Designing a nanobody against a DUF6984 family protein

The target, a DUF6984 family protein from Adhaeribacter: MEKRQLKPEEIKLIEKLLHDKPEAKKLLPQLRTVQVEELPDGGMGSLRFAGSNSPERRLGKEIAAQIGHDVDKVPITVSLRIDNFGDLYELDFWKVNFSPIRQLPEFK

The starting nanobody: EVQLVESGGGLVQAGGSLRLSCVASGITHPLDAAAWYRQPPGNERDWVATIFFDEQFYADSVKGRFTVSRDNAKNTLYLQMNSLEPEDTATYYCWDKNRRIWGQGTLVTVSS

Backbone model:
Amino acid sequence: MEKRQLKPEEIKLIEKLLHDKPEAKKLLPQLRTVQVEELPDGGMGSLRFAGSNSPERRLGKEIAAQIGHDVDKVPITVSLRIDNFGDLYELDFWKVNFSPIRQLPEFK
Amino acid sequence: EVQLVESGGGLVQAGGSLRLSCVASGITHPLDAAAWYRQPPGNERDWVATIFFDEQFYADSVKGRFTVSRDNAKNTLYLQMNSLEPEDTATYYCWDKNRRIWGQGTLVTVSS
Repeated sequence: MEKRQLKPEEIKLIEKLLHDKPEAKKLLPQLRTVQVEELPDGGMGSLRFAGSNSPERRLGKEIAAQIGHDVDKVPITVSLRIDNFGDLYELDFWKVNFSPIRQLPEFK
Repeated sequence: EVQLVESGGGLVQAGGSLRLSCVASGITHPLDAAAWYRQPPGNERDWVATIFFDEQFYADSVKGRFTVSRDNAKNTLYLQMNSLEPEDTATYYCWDKNRRIWGQGTLVTVSS
């Protein structure tokens, strides 16, 4: 899988998800340099974050979750997860009809 | 290994009710994000209802008639189906978003 940095719109979304979260102090500085892989989810845009090379690295917990709508009115859930070391692990999108996401949802 | 098993399908007269269950075996985490879908005979799988933490969402065709709920102590997702119509005839599937797995389906047949 090819790794890349976050796109500007992905950074803005993650910044909004981290608003008022205790994890923000550790995670916000990482957003411009962290690398991600796109997950094969049919165009919904879910991302796996590169992290520790430790063989003990695993999913830790979900620290933010929001629901919004695409421009076609179909619900989209967005979940941000960290690993057991407290580093970013996954940004997950679920558009409920499994069609591709046309526009990343916005939250206030 | 985690599996989802749907049950509660069957034959029912139009206007009747059914309650579907989806039990997650082997699961150690709650069903906080899950959904029901249905596949009518000869058609594609359609979204029916989603539960996302404390929020519920419904396709327009079922809103007001179906209710999705969960019992995390039992690792079970429910779909209460009221005022059933022949167009509700389908195989119903549950989906666990966190594990990205499907159940095997339960058939609902609504007759006139």

The site spans strands bearing the target's A65, I67, P75, T77 and W94, the charged E62, R81, E90 and D92, and a loop bearing V96 and F98. Numbering runs sequentially along each chain, not by an antibody scheme. All structures here are predictions, and every statement about binding is inferred from them rather than measured. Each variant is compared with the parent, the best design so far.

1. What happens with F to N at position 52 and F to Y at position 57, both in CDR2? The variant is expected to be a much weaker binder. F52 lies against the target's A65, Q66, I67 and T77, whereas the small, polar N52 reaches only T77. Y57 keeps the target's I67 but trades P75 for H69. Lost nonpolar cover is a plausible cause, though the mutations are not separated.

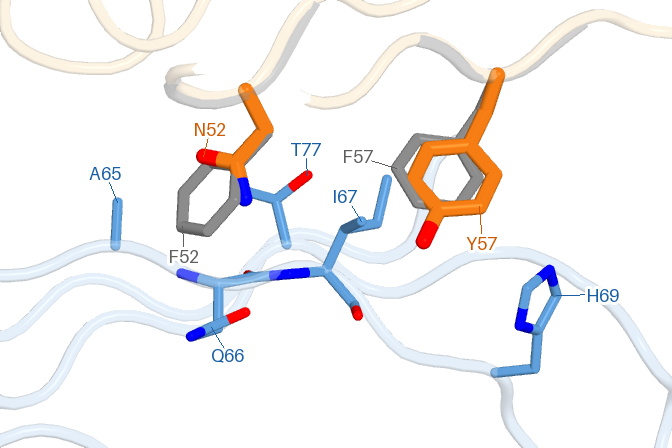
F to N at position 52 and F to Y at position 57 near target A65, I67, H69 and T77, with the old binder laid onto the new pose, old side chains gray, new ones orange and target residues blue. Throughout, dashed lines are the polar contacts of just the one model drawn; the description keeps to bonds found in a majority of the models.

2. How does A to L at position 33, in CDR1, fare with F to Y at position 52? Predicted affinity is far lower. In the parent, A33 grazes the target's W94 and F52 covers the patch around I67. Both replacements are larger, but the variant has no reliable pose, so contacts cannot explain the result.

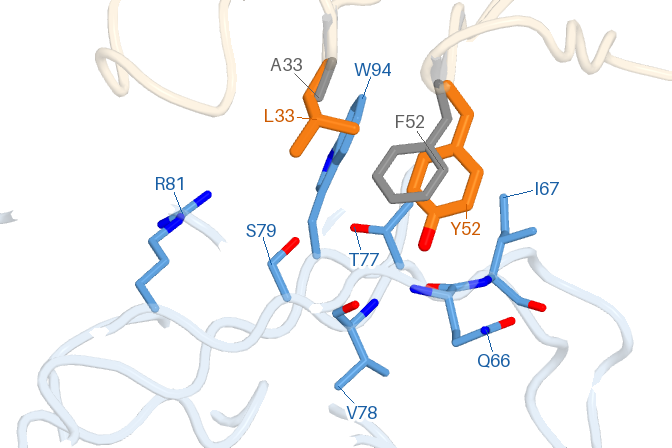
A to L at position 33 and F to Y at position 52, laid onto the parent's pose near target I67, T77 and W94.

3. What about A to I at position 34 in CDR1, with W to I at position 95 and K to Y at position 97 in CDR3? This is a much poorer predicted binder. The parent's A34 only brushes the target's W94, but W95 rests on W94 and F98, and K97 forms a salt bridge with the target's D92. Removing the large tryptophan ring may matter, although no dependable pose emerges to show it.

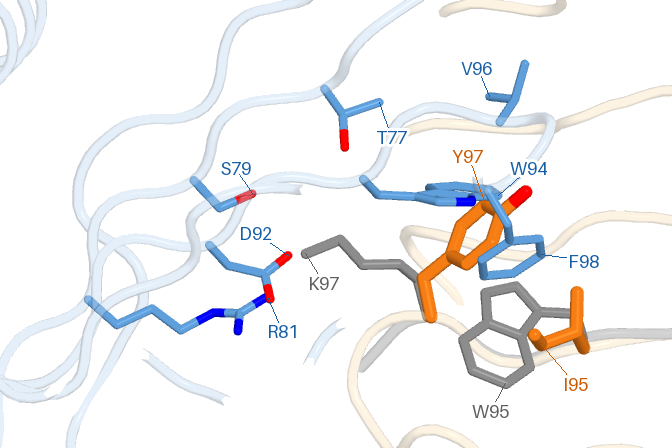
W to I at position 95 and K to Y at position 97, laid onto the parent's pose near target D92, W94 and F98.

4. What follows from F to Y at position 52 and F to W at position 53? The variant is predicted to bind more weakly. Y52 gains a hydrogen bond to the target's S79 but leaves Q66 and I67. W53 only skims the target's E62 and A65, where F53 sits against A65. The new bond apparently does not repay the lost packing.

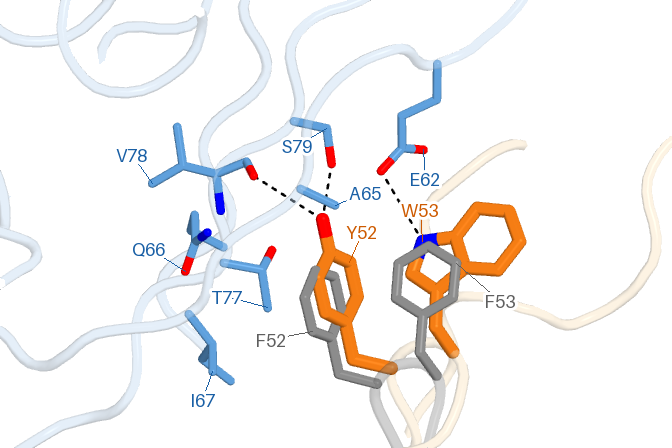
F to Y at position 52 and F to W at position 53, near target E62, A65, I67 and S79.

5. What does K to E at position 97 do alone? Predicted affinity is higher, and this variant becomes the parent. K97 pairs with the target's D92 but lies near its positive R81. E97 removes that repulsion and packs against D92 and W94, though it now puts a negative charge beside D92. Elsewhere, A33 settles on the target's W94 and F53 on E62, while F52 leaves Q66. Relief near R81 may contribute, but charge alone does not explain the gain.

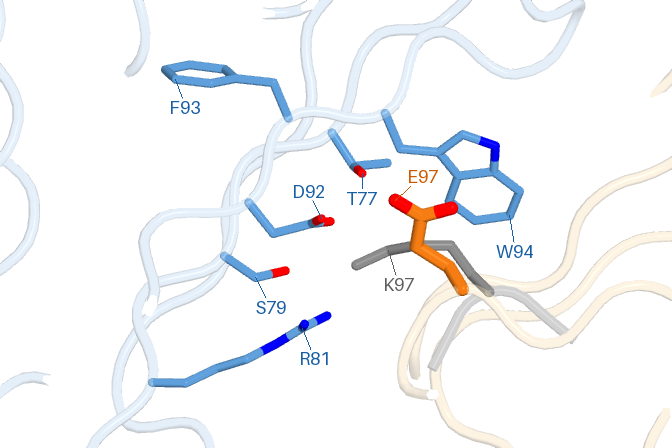
K to E at position 97, near target R81, D92 and W94.

6. How do T to W at position 50, in CDR2, and N to Q at position 98, in CDR3, compare with the new parent? They give a poorer predicted binder. W50 adds the target's T77 to the W94 and V96 that T50 touches, but the binder's A33 and A35 lose W94, perhaps displaced by the bulky ring. Q98 lacks the hydrogen bond from N98 to the target's R81, although E97 gains a salt bridge there.

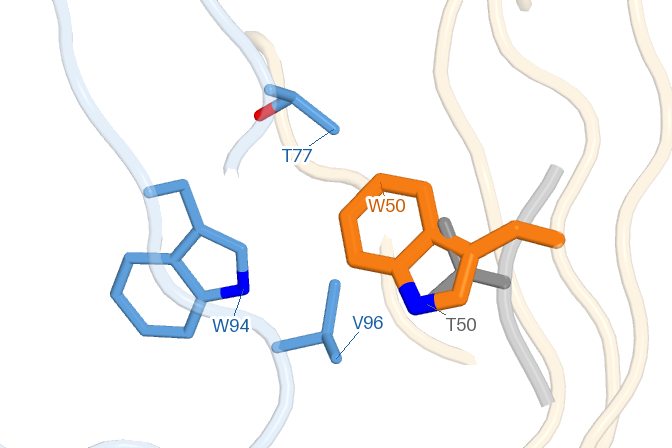
T to W at position 50, near target T77, W94 and V96.

7. What is the effect of F to Y at position 57 by itself? The variant is predicted to bind far more weakly. The pose shifts, and Y57 keeps the target's P75 but leaves I67 for V96 and N97. The binder's framework Y37 loses its hydrogen bonds to the target's W94 and the backbone of V96, and A35 leaves W94. The cost seems to lie in this rearrangement.

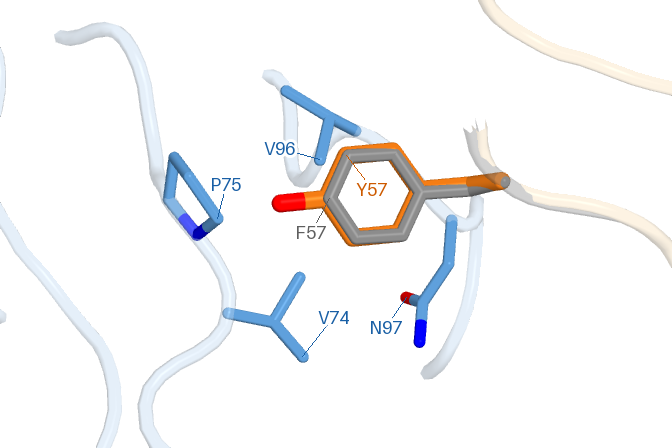
F to Y at position 57 near target P75, V96 and N97, with the old binder laid onto the new pose.

8. And F to Y at position 57 together with A to L at position 33 and R to V at position 99, in CDR3? This combination is expected to be a stronger binder, and all three mutations carry forward. Y57 now keeps the target's I67 and P75 and adds H69, while F52 regains Q66. L33 touches the target's W94 more lightly than A33 does, and position 99 has no stable contact before or after. Tyrosine's effect evidently depends on its companions, but the contacts do not show which one matters.

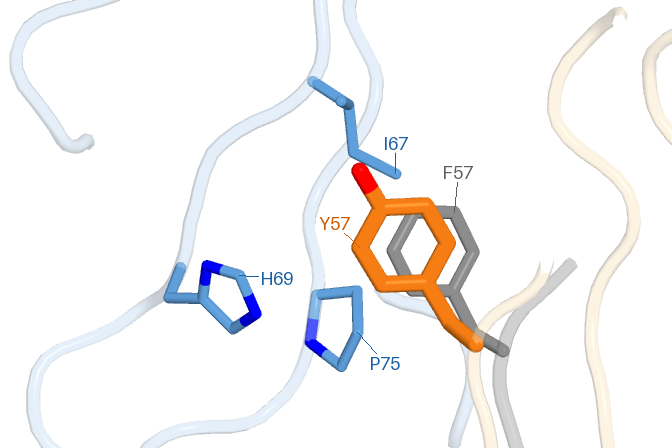
F to Y at position 57, near target I67, H69 and P75.

9. What comes of F to Y at position 53 and N to A at position 98? The variant is predicted to bind more tightly and becomes the parent. Y53 keeps a ring against the target's A65 and adds a hydrogen bond to E62, a natural partner for its hydroxyl. A98 gives up the hydrogen bond to the target's R81, which appears dispensable here. Neither mutation can be credited alone.

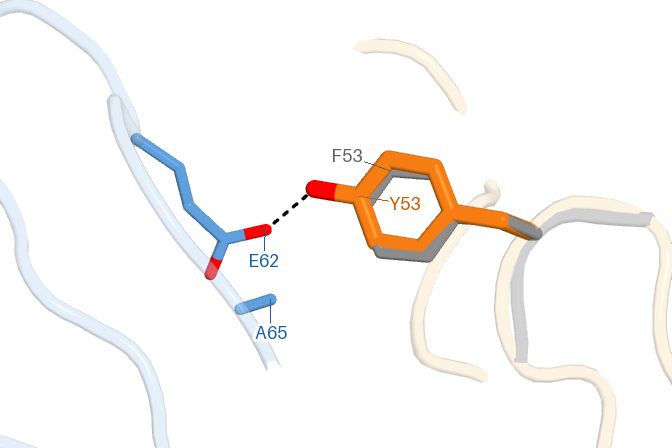
F to Y at position 53, near target E62 and A65.

10. What if Y to F at position 57 and E to K at position 97 are combined with R to D at position 100, in CDR3? Predicted affinity is lower. K97 restores the salt bridge to the target's D92, but D100 loses those that R100 makes with E90 and D92, an acidic pair likely to repel aspartate. F57 also lets go of the target's P75, and Y37 loses its hydrogen bond to W94.

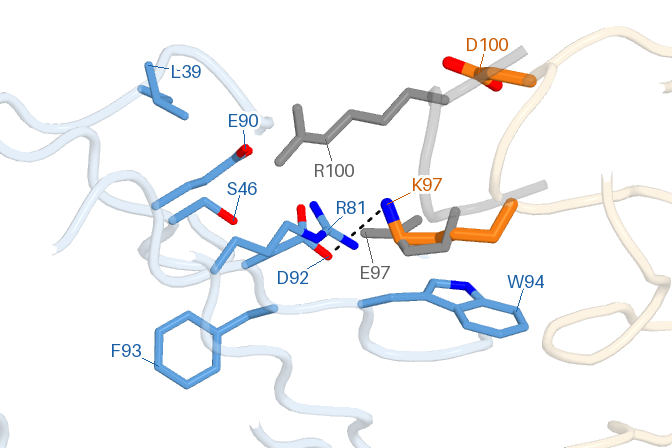
E to K at position 97 and R to D at position 100, near target R81, E90 and D92.

11. How does the design respond to L to Y at position 33 and R to G at position 100? It is a far poorer predicted binder. Where L33 makes only glancing contact, Y33 hydrogen bonds to the target's E62 and S79 and rests on T77 and W94. Glycine, however, has no side chain to reach the target's E90 and D92, and E97 stops packing against D92. Losing the arginine's salt bridges may outweigh the new contacts.

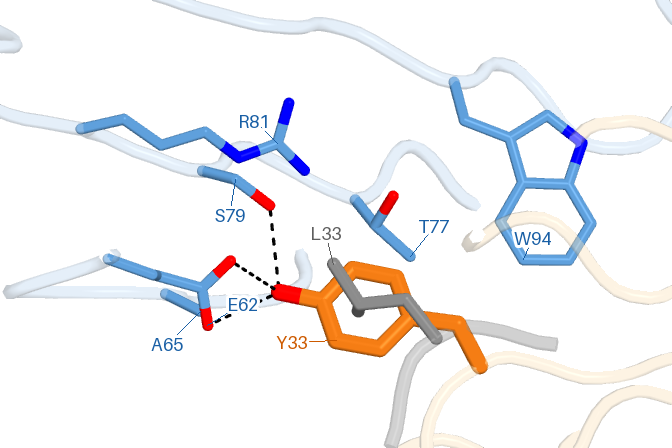
L to Y at position 33, near target E62, T77, S79 and W94.

12. What do F to W at position 52 and Y to D at position 57 bring? The variant is expected to be a much weaker binder. W52 holds the target's I67 and reaches P75 but abandons A65, Q66 and T77. D57 hydrogen bonds to the target's H69 and keeps P75, yet loses I67. A short, charged side chain probably covers this largely nonpolar surface poorly.

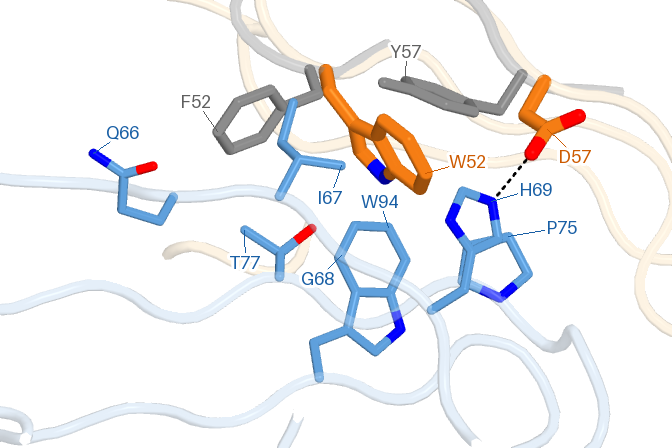
F to W at position 52 and Y to D at position 57, near target I67, H69, P75 and T77.

13. What about F to W at position 52 with Y to T at position 57 and W to F at position 95? Predicted affinity is much lower. W52 and F95 keep the same target partners as the residues they replace, but T57 loses H69 and only grazes I67 and P75. Y53 also comes off the target's A65, and E97 off D92. The missing ring at 57 is a likely contributor, though it is not isolated.

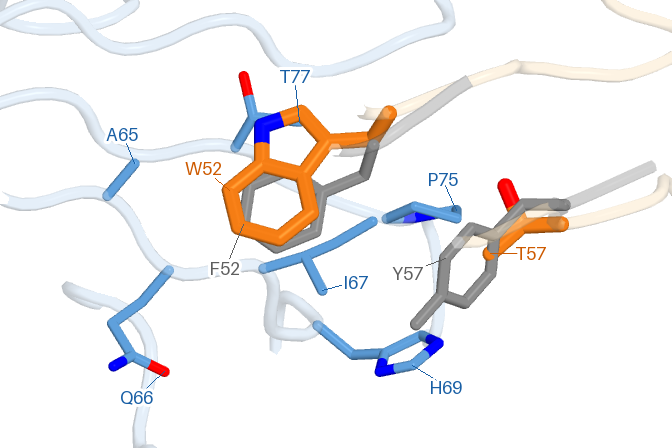
F to W at position 52 and Y to T at position 57, near target A65, I67, H69 and P75.

14. Where does F to L at position 52 lead on its own? It gives a poorer predicted binder. L52 keeps the target's I67 and T77 but swaps A65 and Q66 for W94 and V96. Around it, Y37 loses its hydrogen bond to the target's W94, W47 leaves P75 and Y57 leaves I67. Being nonpolar seems insufficient, and the flat phenyl ring may also help seat its neighbours.

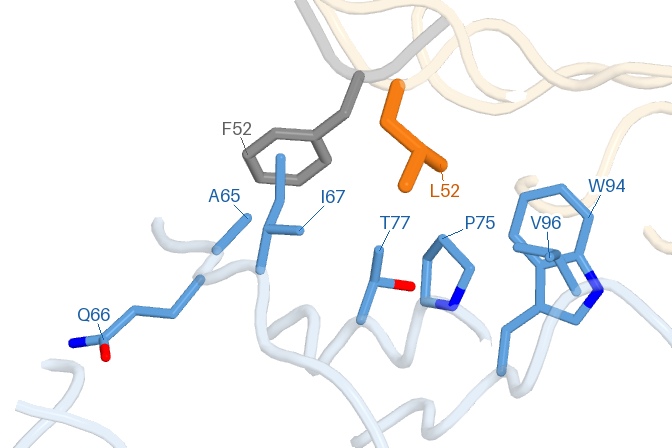
F to L at position 52, near target A65, I67, T77 and W94.

15. How does A to R at position 35, in CDR1, do with F to L at position 52 and Y to T at position 57? The variant is predicted to bind much more weakly. The parent's small A35 sits against the target's W94, where a long, charged arginine may not fit, and the rings that cover I67 are gone too. With no trustworthy pose, these explanations remain conjecture.

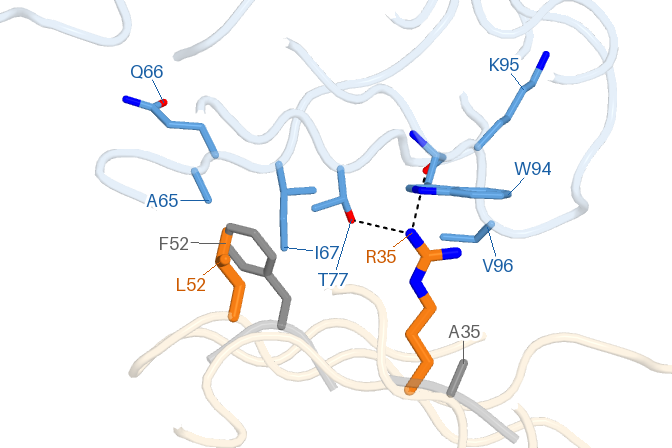
A to R at position 35 and F to L at position 52, near target I67, T77 and W94.

16. What results from F to Y at position 52, Y to I at position 53 and Y to R at position 57? This is a far poorer predicted binder. Y52 keeps the packing of F52 and adds hydrogen bonds to the target's backbone at Q66 and V78. But I53 loses the bond to the target's E62 and scarcely reaches A65, while R57 keeps I67 and P75 without H69. Those losses may outweigh the added bonds.

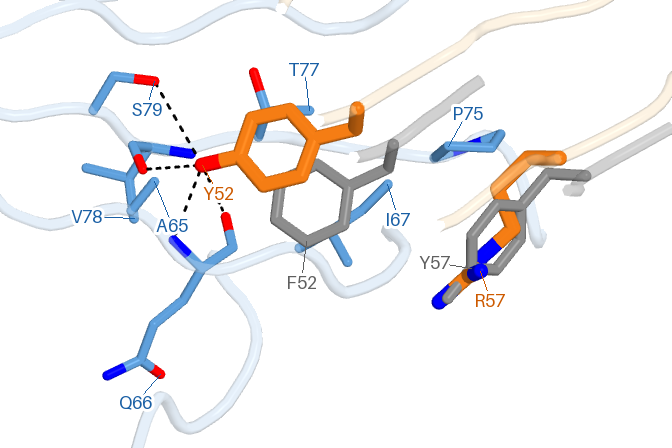
F to Y at position 52 and Y to R at position 57, near target Q66, I67, P75 and V78.

The best design overall is variant 9, which carries L33, Y53, Y57, E97, A98 and V99. It has a confidently modelled interface and is expected to be a much stronger binder than the starting nanobody.

Its sequence: EVQLVESGGGLVQAGGSLRLSCVASGITHPLDLAAWYRQPPGNERDWVATIFYDEQYYADSVKGRFTVSRDNAKNTLYLQMNSLEPEDTATYYCWDEAVRIWGQGTLVTVSS

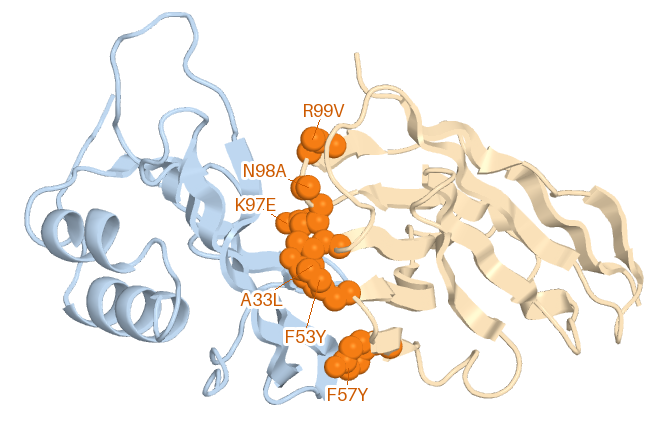
The whole final complex, with the target pale blue, the binder pale orange and side chains that differ from the start as orange spheres.

What does this target want from a binder? The predictions favor enclosing its W94, V96 and F98 with the binder's small A35 and T50 and aromatic Y37, W47, W95 and W102, keeping the hydrogen bonds of Y37 intact. They favor phenylalanine at binder position 52, over the target's A65, Q66, I67 and T77, and a ring at 57 over I67 and P75. Tyrosine there appears in a better variant only when introduced with L33 and V99. At the polar edges, they favor the binder's Y53 facing the target's E62 (introduced with A98), E97 over lysine, and R100 beside the target's E90 and D92.

The predictions argue against replacing F52, putting short or charged side chains at 57, adding bulk at 35 or 50, and removing R100, although most of that evidence comes from combined mutations. New hydrogen bonds do not rescue the variants that give up established packing or salt bridges.